# Side-chain changes in a nanobody against a tetratricopeptide repeat protein

Target, a tetratricopeptide repeat protein from Cyanophyceae (possibly one domain of it): IEDYNQAIRLDSNYALAYNNRGIARHDLGDLEAAIEDYNQAIRLDSNYAHAYYNRGIAYRQLGEKAKALDSFRQAATLYQQQGRTEDYQDARNRIRELQE

Starting binder, a nanobody: QVQLQESGGGLVQAGGSLRLSCAASGRTLDNFVVGWFRKAPGKEREFVAAIIWNFGDTYYADSVKGRFAFSRDNAKNTVYLQMNSLKPEDTAVYYCVAQRAGSGSFRSDKGYDYWGQGTQVTVSS

Computed backbone of the complex, before any changes:
């Protein structure tokens, strides 16, 4: 049981690590590699709203409007459920920007 | 949304140390990159350091690597830049900056939406 609980904690930390590596790859302009890291963060923690948000930004920069909208909508849903009001508003602003 | 206030600047002899602080208010820094830029007279604004808030990963310009250390205090919503082994060429106005993570290169001053007022650091010979 203790080993299982430790593995769950490590998976959550790995999700943060993948998201942060994605941000660094994003900064270097490797948008496809950044998306792969954001997707891995999502796989490890499907409630990790930041990874959906960051993936949305990367998809927008690639010109993948539909995938960007989907990613931002998933982020907004999670932010709202988690009580993260300012992040929710940020995600909604990104959705509006894409539709204009 | 984010207001940034620097402190800790001043005059110091070459080889000395200073610690800059930047307190953020208006919102928490979850999913932000926080950084420092500096502007010396007659020079372009220059990247100094960045921290990815969510995990604490730090990045430095080559000119300050090994001498400056960037850290955060989550409870105080504050970042610190410890500047050691200061040189006259480190003289500049230092700006605390912030962007939403993923908004662009955190090494470019054009990627940052939020800027502090700046704090003067002067390193004498």
């Amino acid at each position: 049981i203790e080993d299982y609980n430790q593995a769950i904690r490590l998976d959550s930390n790995y999700a943060l690590a993948y998201n942060n590596r994605g941000i660094a790859r994003h900064d270097l302009g490797d948008l496809e590699a950044a998306i792969e890291d954001y997707n891995q963060a999502i796989r490890l923690d499907s409630n990790y709203a930041h990874a959906y948000y960051n993936r949305g930004i990367a998809y927008r920069q690639l010109g993948e409007k539909a995938k960007a909208l989907d990613s931002f909508r998933q982020a907004a849903t999670l932010y709202q459920q988690q009580g993260r009001t300012e992040d929710y508003q940020d995600a909604r602003n990104r959705i509006r920007e894409l539709q204009e | 949304q984010v207001q940034l206030q620097e402190s800790g600047g001043g005059l110091v002899q070459a080889g000395g140390s200073l610690r800059l602080s930047c307190a953020a208010s208006g919102r928490t820094l979850d999913n932000f990159v926080v950084g420092w830029f500096r502007k010396a007279p007659g020079k372009e604004r220059e990247f100094v350091a960045a921290i990815i808030w969510n995990f604490g990963d730090t990045y430095y310009a080559d000119s300050v690597k090994g001498r400056f250390a960037f850290s955060r205090d989550n409870a105080k919503n504050t970042v610190y830049l410890q500047m050691n082994s200061l040189k006259p060429e480190d003289t500049a106005v230092y700006y605390c900056v912030a962007q939403r993570a993923g908004s662009g290169s955190f090494r470019s001053d054009k990627g940052y939406d939020y800027w502090g007022q700046g704090t003067q650091v002067t390193v004498s010979s």

The site was largely helical, running from target Leu16, Asn20, Ile23 and Asp27, past His50, Tyr53 and Asn54, to loop residue Arg84 and the acidic Glu86, Asp87 and Asp90. All structures and binding effects here were computed, and none was measured in a laboratory.

Each round changed the parent sequence, meaning the best binder up to that point, and was compared with it. Nanobody numbering is sequential along the chain, not by an antibody scheme.

## Round 1

Predicted affinity after changing phenylalanine 106 to valine stood below that of the parent sequence. In CDR3, Phe106 had rested against target Asp27 and hydrogen-bonded to it through the backbone. Valine has the same backbone groups, so the ring may have helped position the loop, though the variant gave no reliable pose to check.

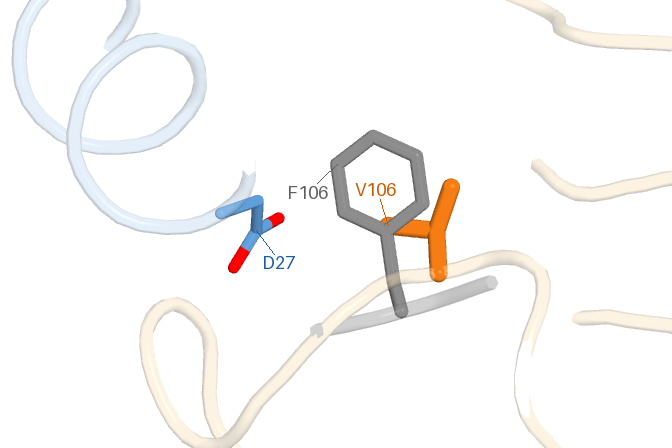
Phenylalanine 106 to valine near target Asp27, with the old side chain gray, the new one orange and target residues blue. Here and below, any dashes link polar atoms that lie close in one sampled model; a bond that most other predictions lack is treated as absent in the text.

## Round 2

Changing arginine 27 to phenylalanine and valine 33 to leucine, both in CDR1, appeared in the model to leave binding about the same. Arg27 had formed salt bridges with target Glu86, Asp87 and Asp90, whereas the uncharged Phe27 made no lasting contact. Val33 had grazed target Ile23, and Leu33 lay against target Asn20. The binder also docked differently, so this did not establish that Arg27 was dispensable in the original pose. Neither change was kept.

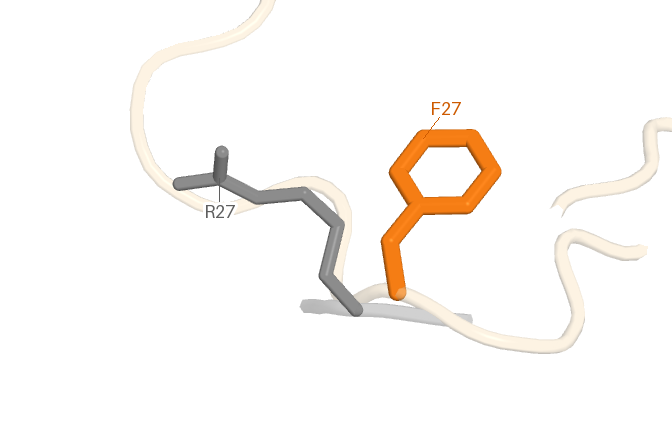
Arginine 27 to phenylalanine, with the old binder overlaid on the new pose and no target residue close enough to draw.

## Round 3

With isoleucine 52 changed to valine, the binder was predicted to grip the target far worse. Ile52, in CDR2, had packed against target Ile23. Valine is one carbon shorter and may have left that hydrophobic contact underfilled, although its placement was too uncertain to tell.

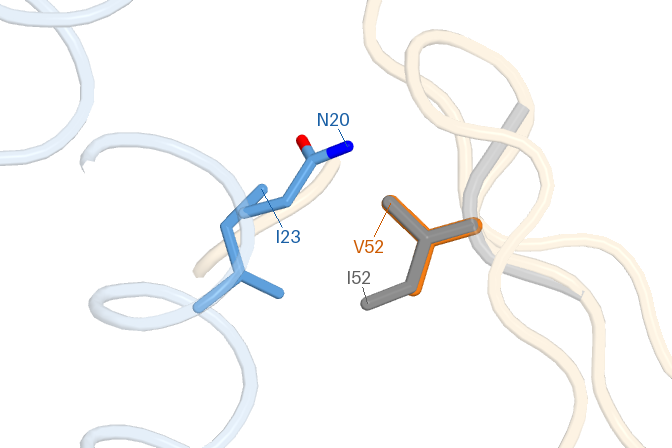
Isoleucine 52 to valine, overlaid on the earlier pose near target Asn20 and Ile23.

## Round 4

For aspartate 30 to phenylalanine with asparagine 31 to aspartate, the prediction was looser binding. Both original CDR1 residues had touched target His50, with Asp30 pairing with target Arg84 and Asn31 hydrogen-bonding to target Asn54. No trustworthy pose emerged. Losing the salt bridge or placing a negative charge near target Asp87 could each have contributed.

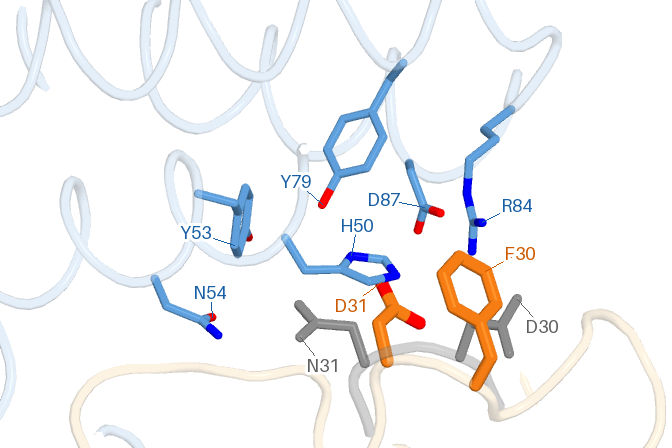
Aspartate 30 to phenylalanine and asparagine 31 to aspartate, overlaid on the earlier pose near target His50, Asn54, Arg84 and Asp87.

## Round 5

Model output for arginine 107 to tyrosine showed greatly impaired binding. Arg107, in CDR3, had formed a salt bridge with target Asp27. The variant could not be placed with confidence, but a neutral tyrosine cannot offset a carboxylate's charge, which plausibly accounted for the drop.

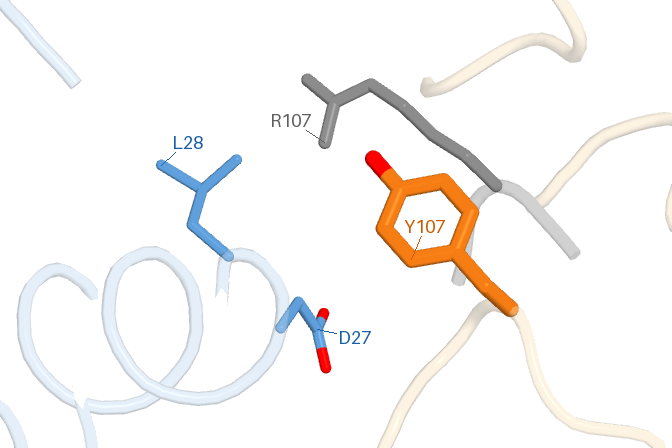
Arginine 107 to tyrosine near target Asp27 and Leu28.

## Round 6

The phenylalanine 55 to valine variant was predicted to bind less strongly. The CDR2 ring had lain on target Leu16 and Asn20, while valine yielded no dependable pose. Its branching close to the backbone may have suited this loop poorly.

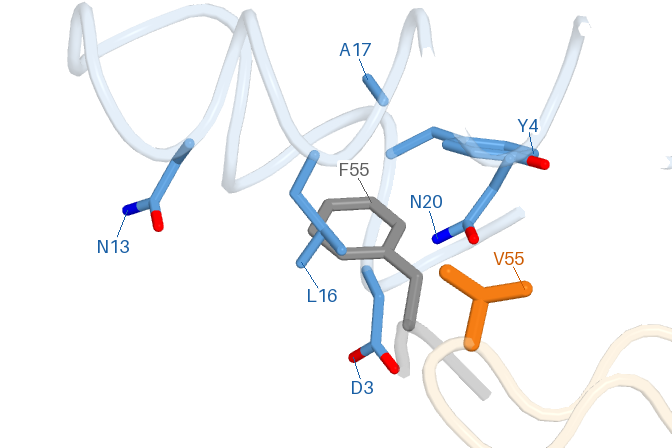
Phenylalanine 55 to valine near target Leu16, Ala17 and Asn20.

## Round 7

Computed affinity after changing arginine 100 to tyrosine fell far below that of the parent sequence. From CDR3, Arg100 had lain against target Tyr53 and formed salt bridges with target Asp87 and Asp90. Tyrosine offers a packing surface but no charge, so the acidic patch probably needed a positive partner here. The variant's pose remained unresolved.

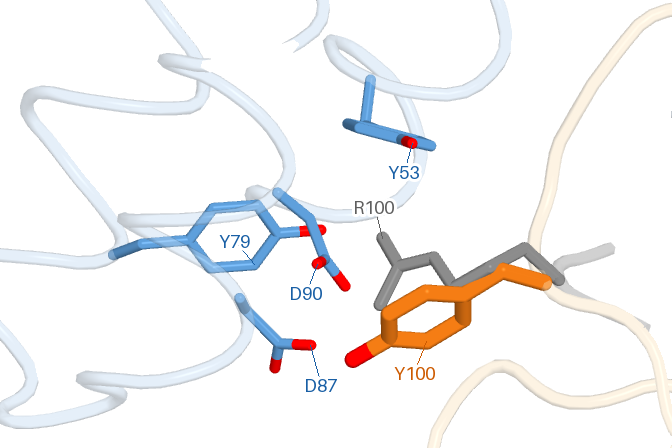
Arginine 100 to tyrosine, overlaid on the earlier pose near target Tyr53, Asp87 and Asp90.

## Round 8

Changing phenylalanine 55 to glycine and aspartate 57 to serine, both in CDR2, appeared in the model to enhance binding greatly. Gly55 only skimmed target Leu16 and Asn20, where the ring had packed, and Ser57 lost Asp57's faint contact with target Asn20. Binder Asn54 gained a backbone hydrogen bond to that asparagine, and Ser105 settled against target Asp27. Meanwhile, the links from Arg27 to target Glu86 and Asn31 to target Asn54 weakened, losing a salt bridge and a hydrogen bond respectively, and Asp30 neared the like-charged target Asp87.

Glycine may have allowed a loop shape unavailable to phenylalanine or valine, or removing a negative charge may have suited this acidic target. Neither change was tested alone, and both entered the parent sequence.

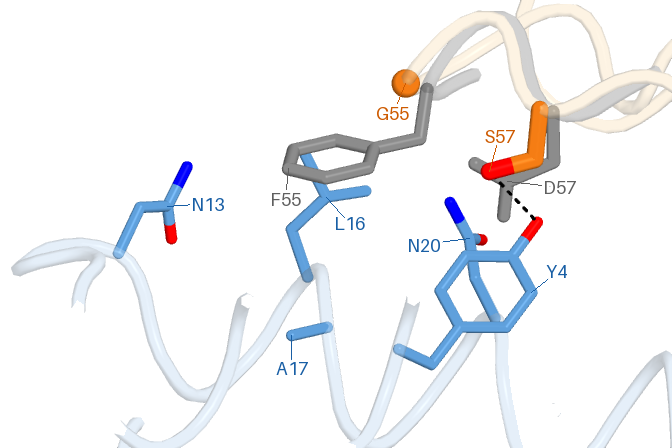
Phenylalanine 55 to glycine and aspartate 57 to serine near target Leu16, Ala17 and Asn20.

## Round 9

With isoleucine 52 changed to leucine, the modeled grip on the target was worse. Both isomers packed against target Asn20 and Ile23. CDR1 recovered contacts with target His50 and Asn54 and escaped the like-charge contact, but target Asp27 lost packing from Ser105 and a backbone hydrogen bond from Arg107. The different branching may have shifted how the binder sat.

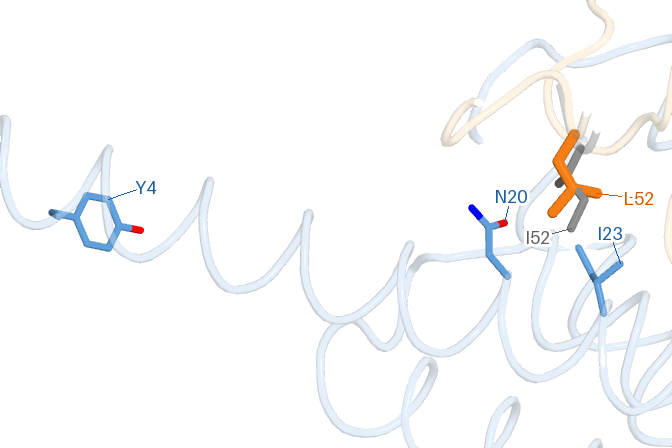
Isoleucine 52 to leucine near target Tyr4, Asn20 and Ile23.

## Round 10

For threonine 28 to aspartate, the prediction was tighter binding. Thr28, in CDR1, had hardly reached target Arg84, whereas Asp28 formed a salt bridge with it, the likely source of the gain. Asp30 moved clear of target Asp87 and packed on target His50, while Asn31 and Arg100 hydrogen-bonded to target Asn54 and Tyr53, respectively. Gly102 lost a backbone hydrogen bond to target His26, and Ser105 its packing on target Asp27. Asp28 joined the parent sequence.

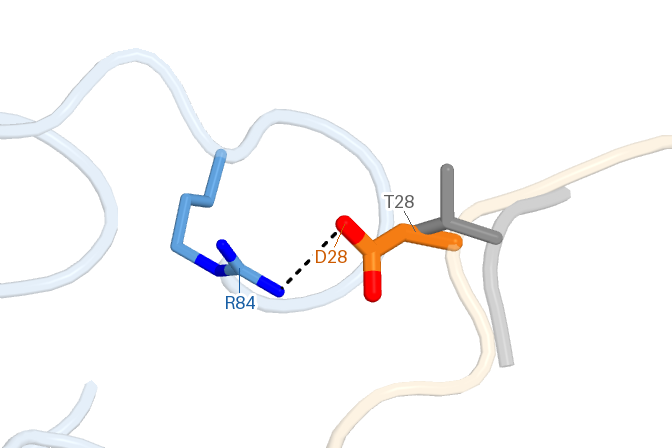
Threonine 28 to aspartate beside target Arg84.

## Round 11

Model output for asparagine 31 to glutamine with phenylalanine 106 to arginine showed severely impaired binding. Asn31 had contacted target His50 and Asn54, and Phe106 had packed against target Ile23 and Asp27. A longer amide might have overshot its partner, and arginine might have suited Ile23 poorly. Without a credible pose or separate tests, the cause stayed open.

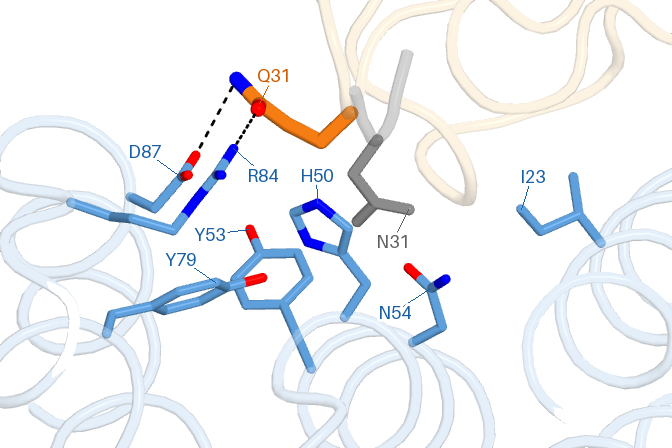
Asparagine 31 to glutamine near target His50, Tyr53 and Asn54.

## Round 12

The variant combining glycine 55 to phenylalanine with serine 105 to glycine was expected to bind much less strongly. The restored ring covered target Asp3, Leu16, Ala17 and Asn20, yet binder Asn54 traded its backbone hydrogen bond to target Asn20 for a different one. Gly105 lacked the hydroxyl for Ser105's bond to target Asp27, and Arg100 lost its bond to target Tyr53. Either change could have been responsible, and the added contact area did not compensate.

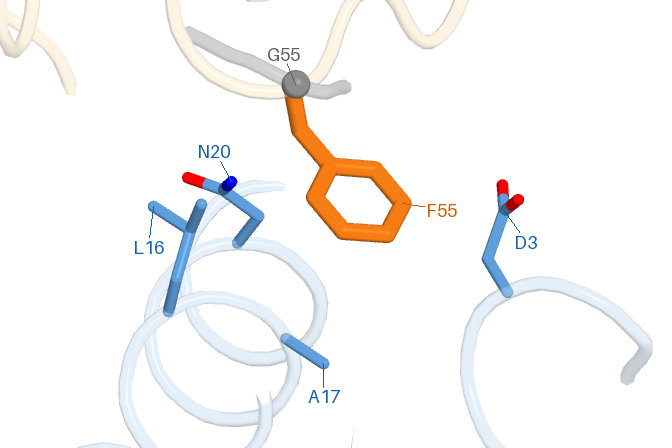
Glycine 55 to phenylalanine near target Asp3, Leu16, Ala17 and Asn20.

## Round 13

Predicted affinity after changing isoleucine 52 to phenylalanine stood far below that of the parent sequence. The ring kept contact with target Asn20 and Ile23 and also reached target Tyr4. However, CDR3 lost packing from Phe106 to target Ile23 and Arg100 to target Asp90, along with Gly102's backbone hydrogen bond to target Gln61. The extra bulk may have nudged that loop out of place.

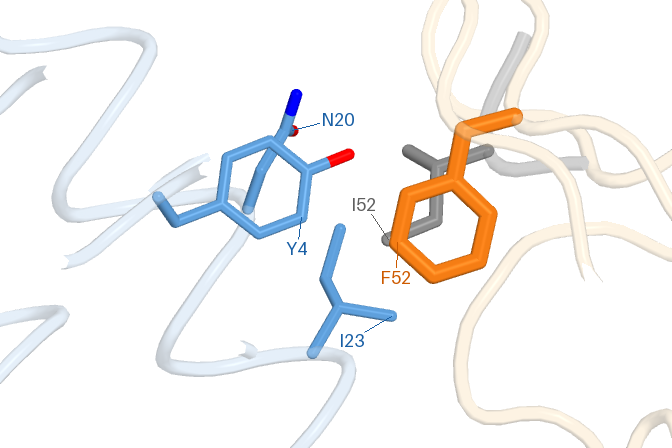
Isoleucine 52 to phenylalanine near target Tyr4, Asn20 and Ile23.

## Round 14

Changing phenylalanine 106 to tyrosine appeared in the model to impair binding sharply. Tyr106 retained the packing and backbone hydrogen bond at target Asp27 but no longer packed against target Ile23, and Ser105 lost its bond to target Asp27. The added hydroxyl perhaps fitted poorly in a snug, partly nonpolar spot.

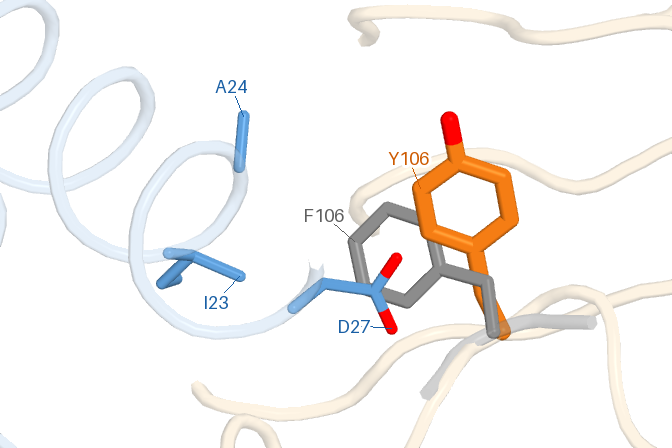
Phenylalanine 106 to tyrosine near target Ile23, Ala24 and Asp27.

## Round 15

With valine 33 changed to tyrosine, the computed grip was far worse. Where valine had only brushed target Ile23, tyrosine packed against it and target Asp27, hydrogen-bonding to the latter. Binder Asn54, Gly102 and Ser105 lost their hydrogen bonds to target Asn20, Gln61 and Asp27, respectively. The large ring seemed to make its contacts at its neighbors' expense.

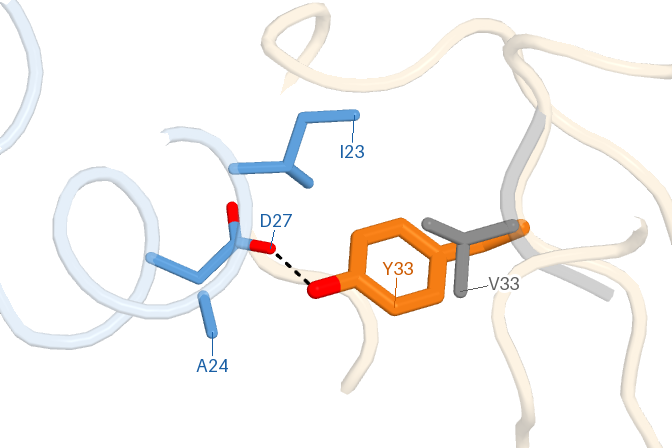
Valine 33 to tyrosine near target Ile23, Ala24 and Asp27.

## Round 16

For aspartate 28 to threonine with asparagine 54 to glycine, the prediction was much looser binding. Thr28 gave up the salt bridge to target Arg84. Binder Asn54 had packed on target Leu16 and bonded through its backbone to target Asn20, but Gly54 scarcely met either. Phe106 also left target Ile23. Round 10 suggested that the reversion explained some of the loss, though the glycine's share was not isolated.

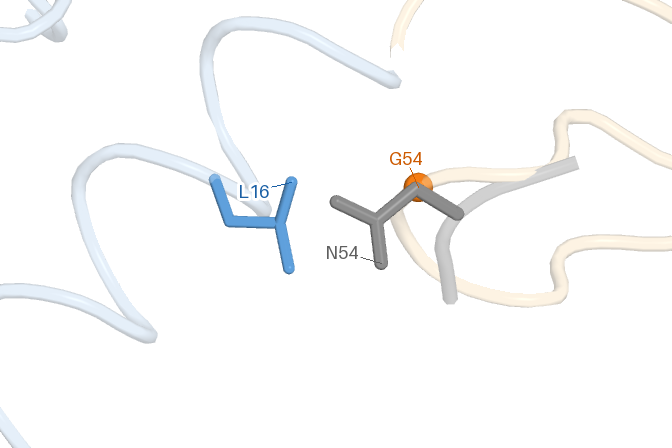
Asparagine 54 to glycine beside target Leu16.

## Round 17

Model output for isoleucine 52 to leucine, now alongside Asp28, showed impaired binding. Leu52 kept contact with target Asn20 but not Ile23, and hydrogen bonds from Arg100 to target Tyr53 and Gly102 to target Gln61 disappeared. Together with the other substitutions here, this suggested that isoleucine's shape mattered beyond its hydrophobicity.

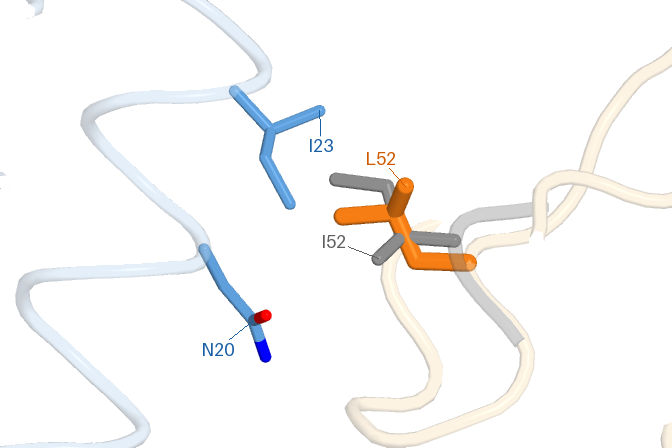
Isoleucine 52 to leucine near target Asn20 and Ile23.

## Round 18

The serine 105 to glutamine variant was predicted to bind less strongly. Ser105 had hydrogen-bonded to target Asp27, while the longer Gln105 packed against that residue and bonded to its backbone. Gly102 switched its backbone bond from target Gln61 to His26, Arg107 gained one to target Asp27, and Arg100 lost its bond to target Tyr53. The longer side chain apparently reseated CDR3 less favorably.

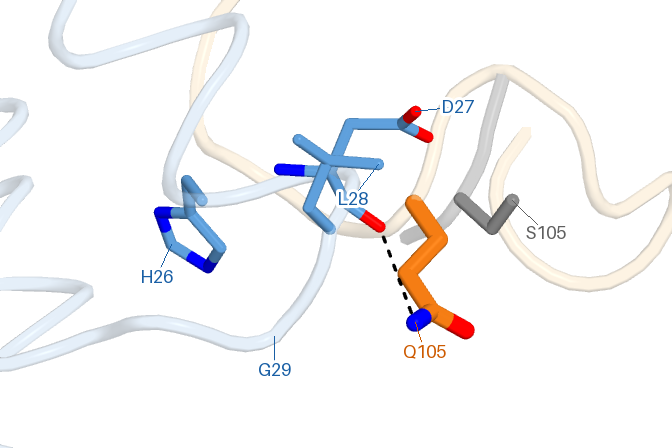
Serine 105 to glutamine near target His26, Asp27, Leu28 and Gly29.

## The best design and what the target wants

The best design came from round 10 and carried threonine 28 to aspartate, phenylalanine 55 to glycine and aspartate 57 to serine. It was predicted to bind far better than the starting nanobody, with moderate confidence in the interface.

Final sequence: QVQLQESGGGLVQAGGSLRLSCAASGRDLDNFVVGWFRKAPGKEREFVAAIIWNGGSTYYADSVKGRFAFSRDNAKNTVYLQMNSLKPEDTAVYYCVAQRAGSGSFRSDKGYDYWGQGTQVTVSS

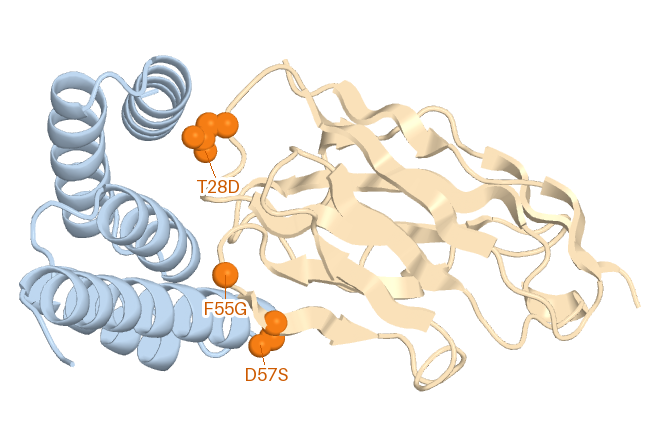
The whole final complex, with the target pale blue, the binder pale orange and side chains that differ from the start as orange spheres.

The predictions favored matching the target's charges locally. Binder Arg100, joined by Arg27, met target Asp87 and Asp90, while binder Asp28 and Asp30 met target Arg84. Arginine was also preferred over tyrosine at 107, although its salt bridge was not among the final contacts.

Around target Ile23, they favored closely fitted nonpolar side chains, specifically Ile52 and Phe106, with Ala101 alongside and the small Val33 nearby. Short polar residues supplied hydrogen bonds, from binder Ser105 to target Asp27, binder Asn31 to target Asn54, and the backbone of binder Asn54 to target Asn20. Gly55 and Ser57 were favored as a pair.

The predictions argued against removing the positive charge at 100, reshaping the side chains at 52 or 106, and adding tyrosine's bulk at 33 or glutamine's length at 105. Larger residues often made new contacts of their own while disrupting established ones in nearby loops.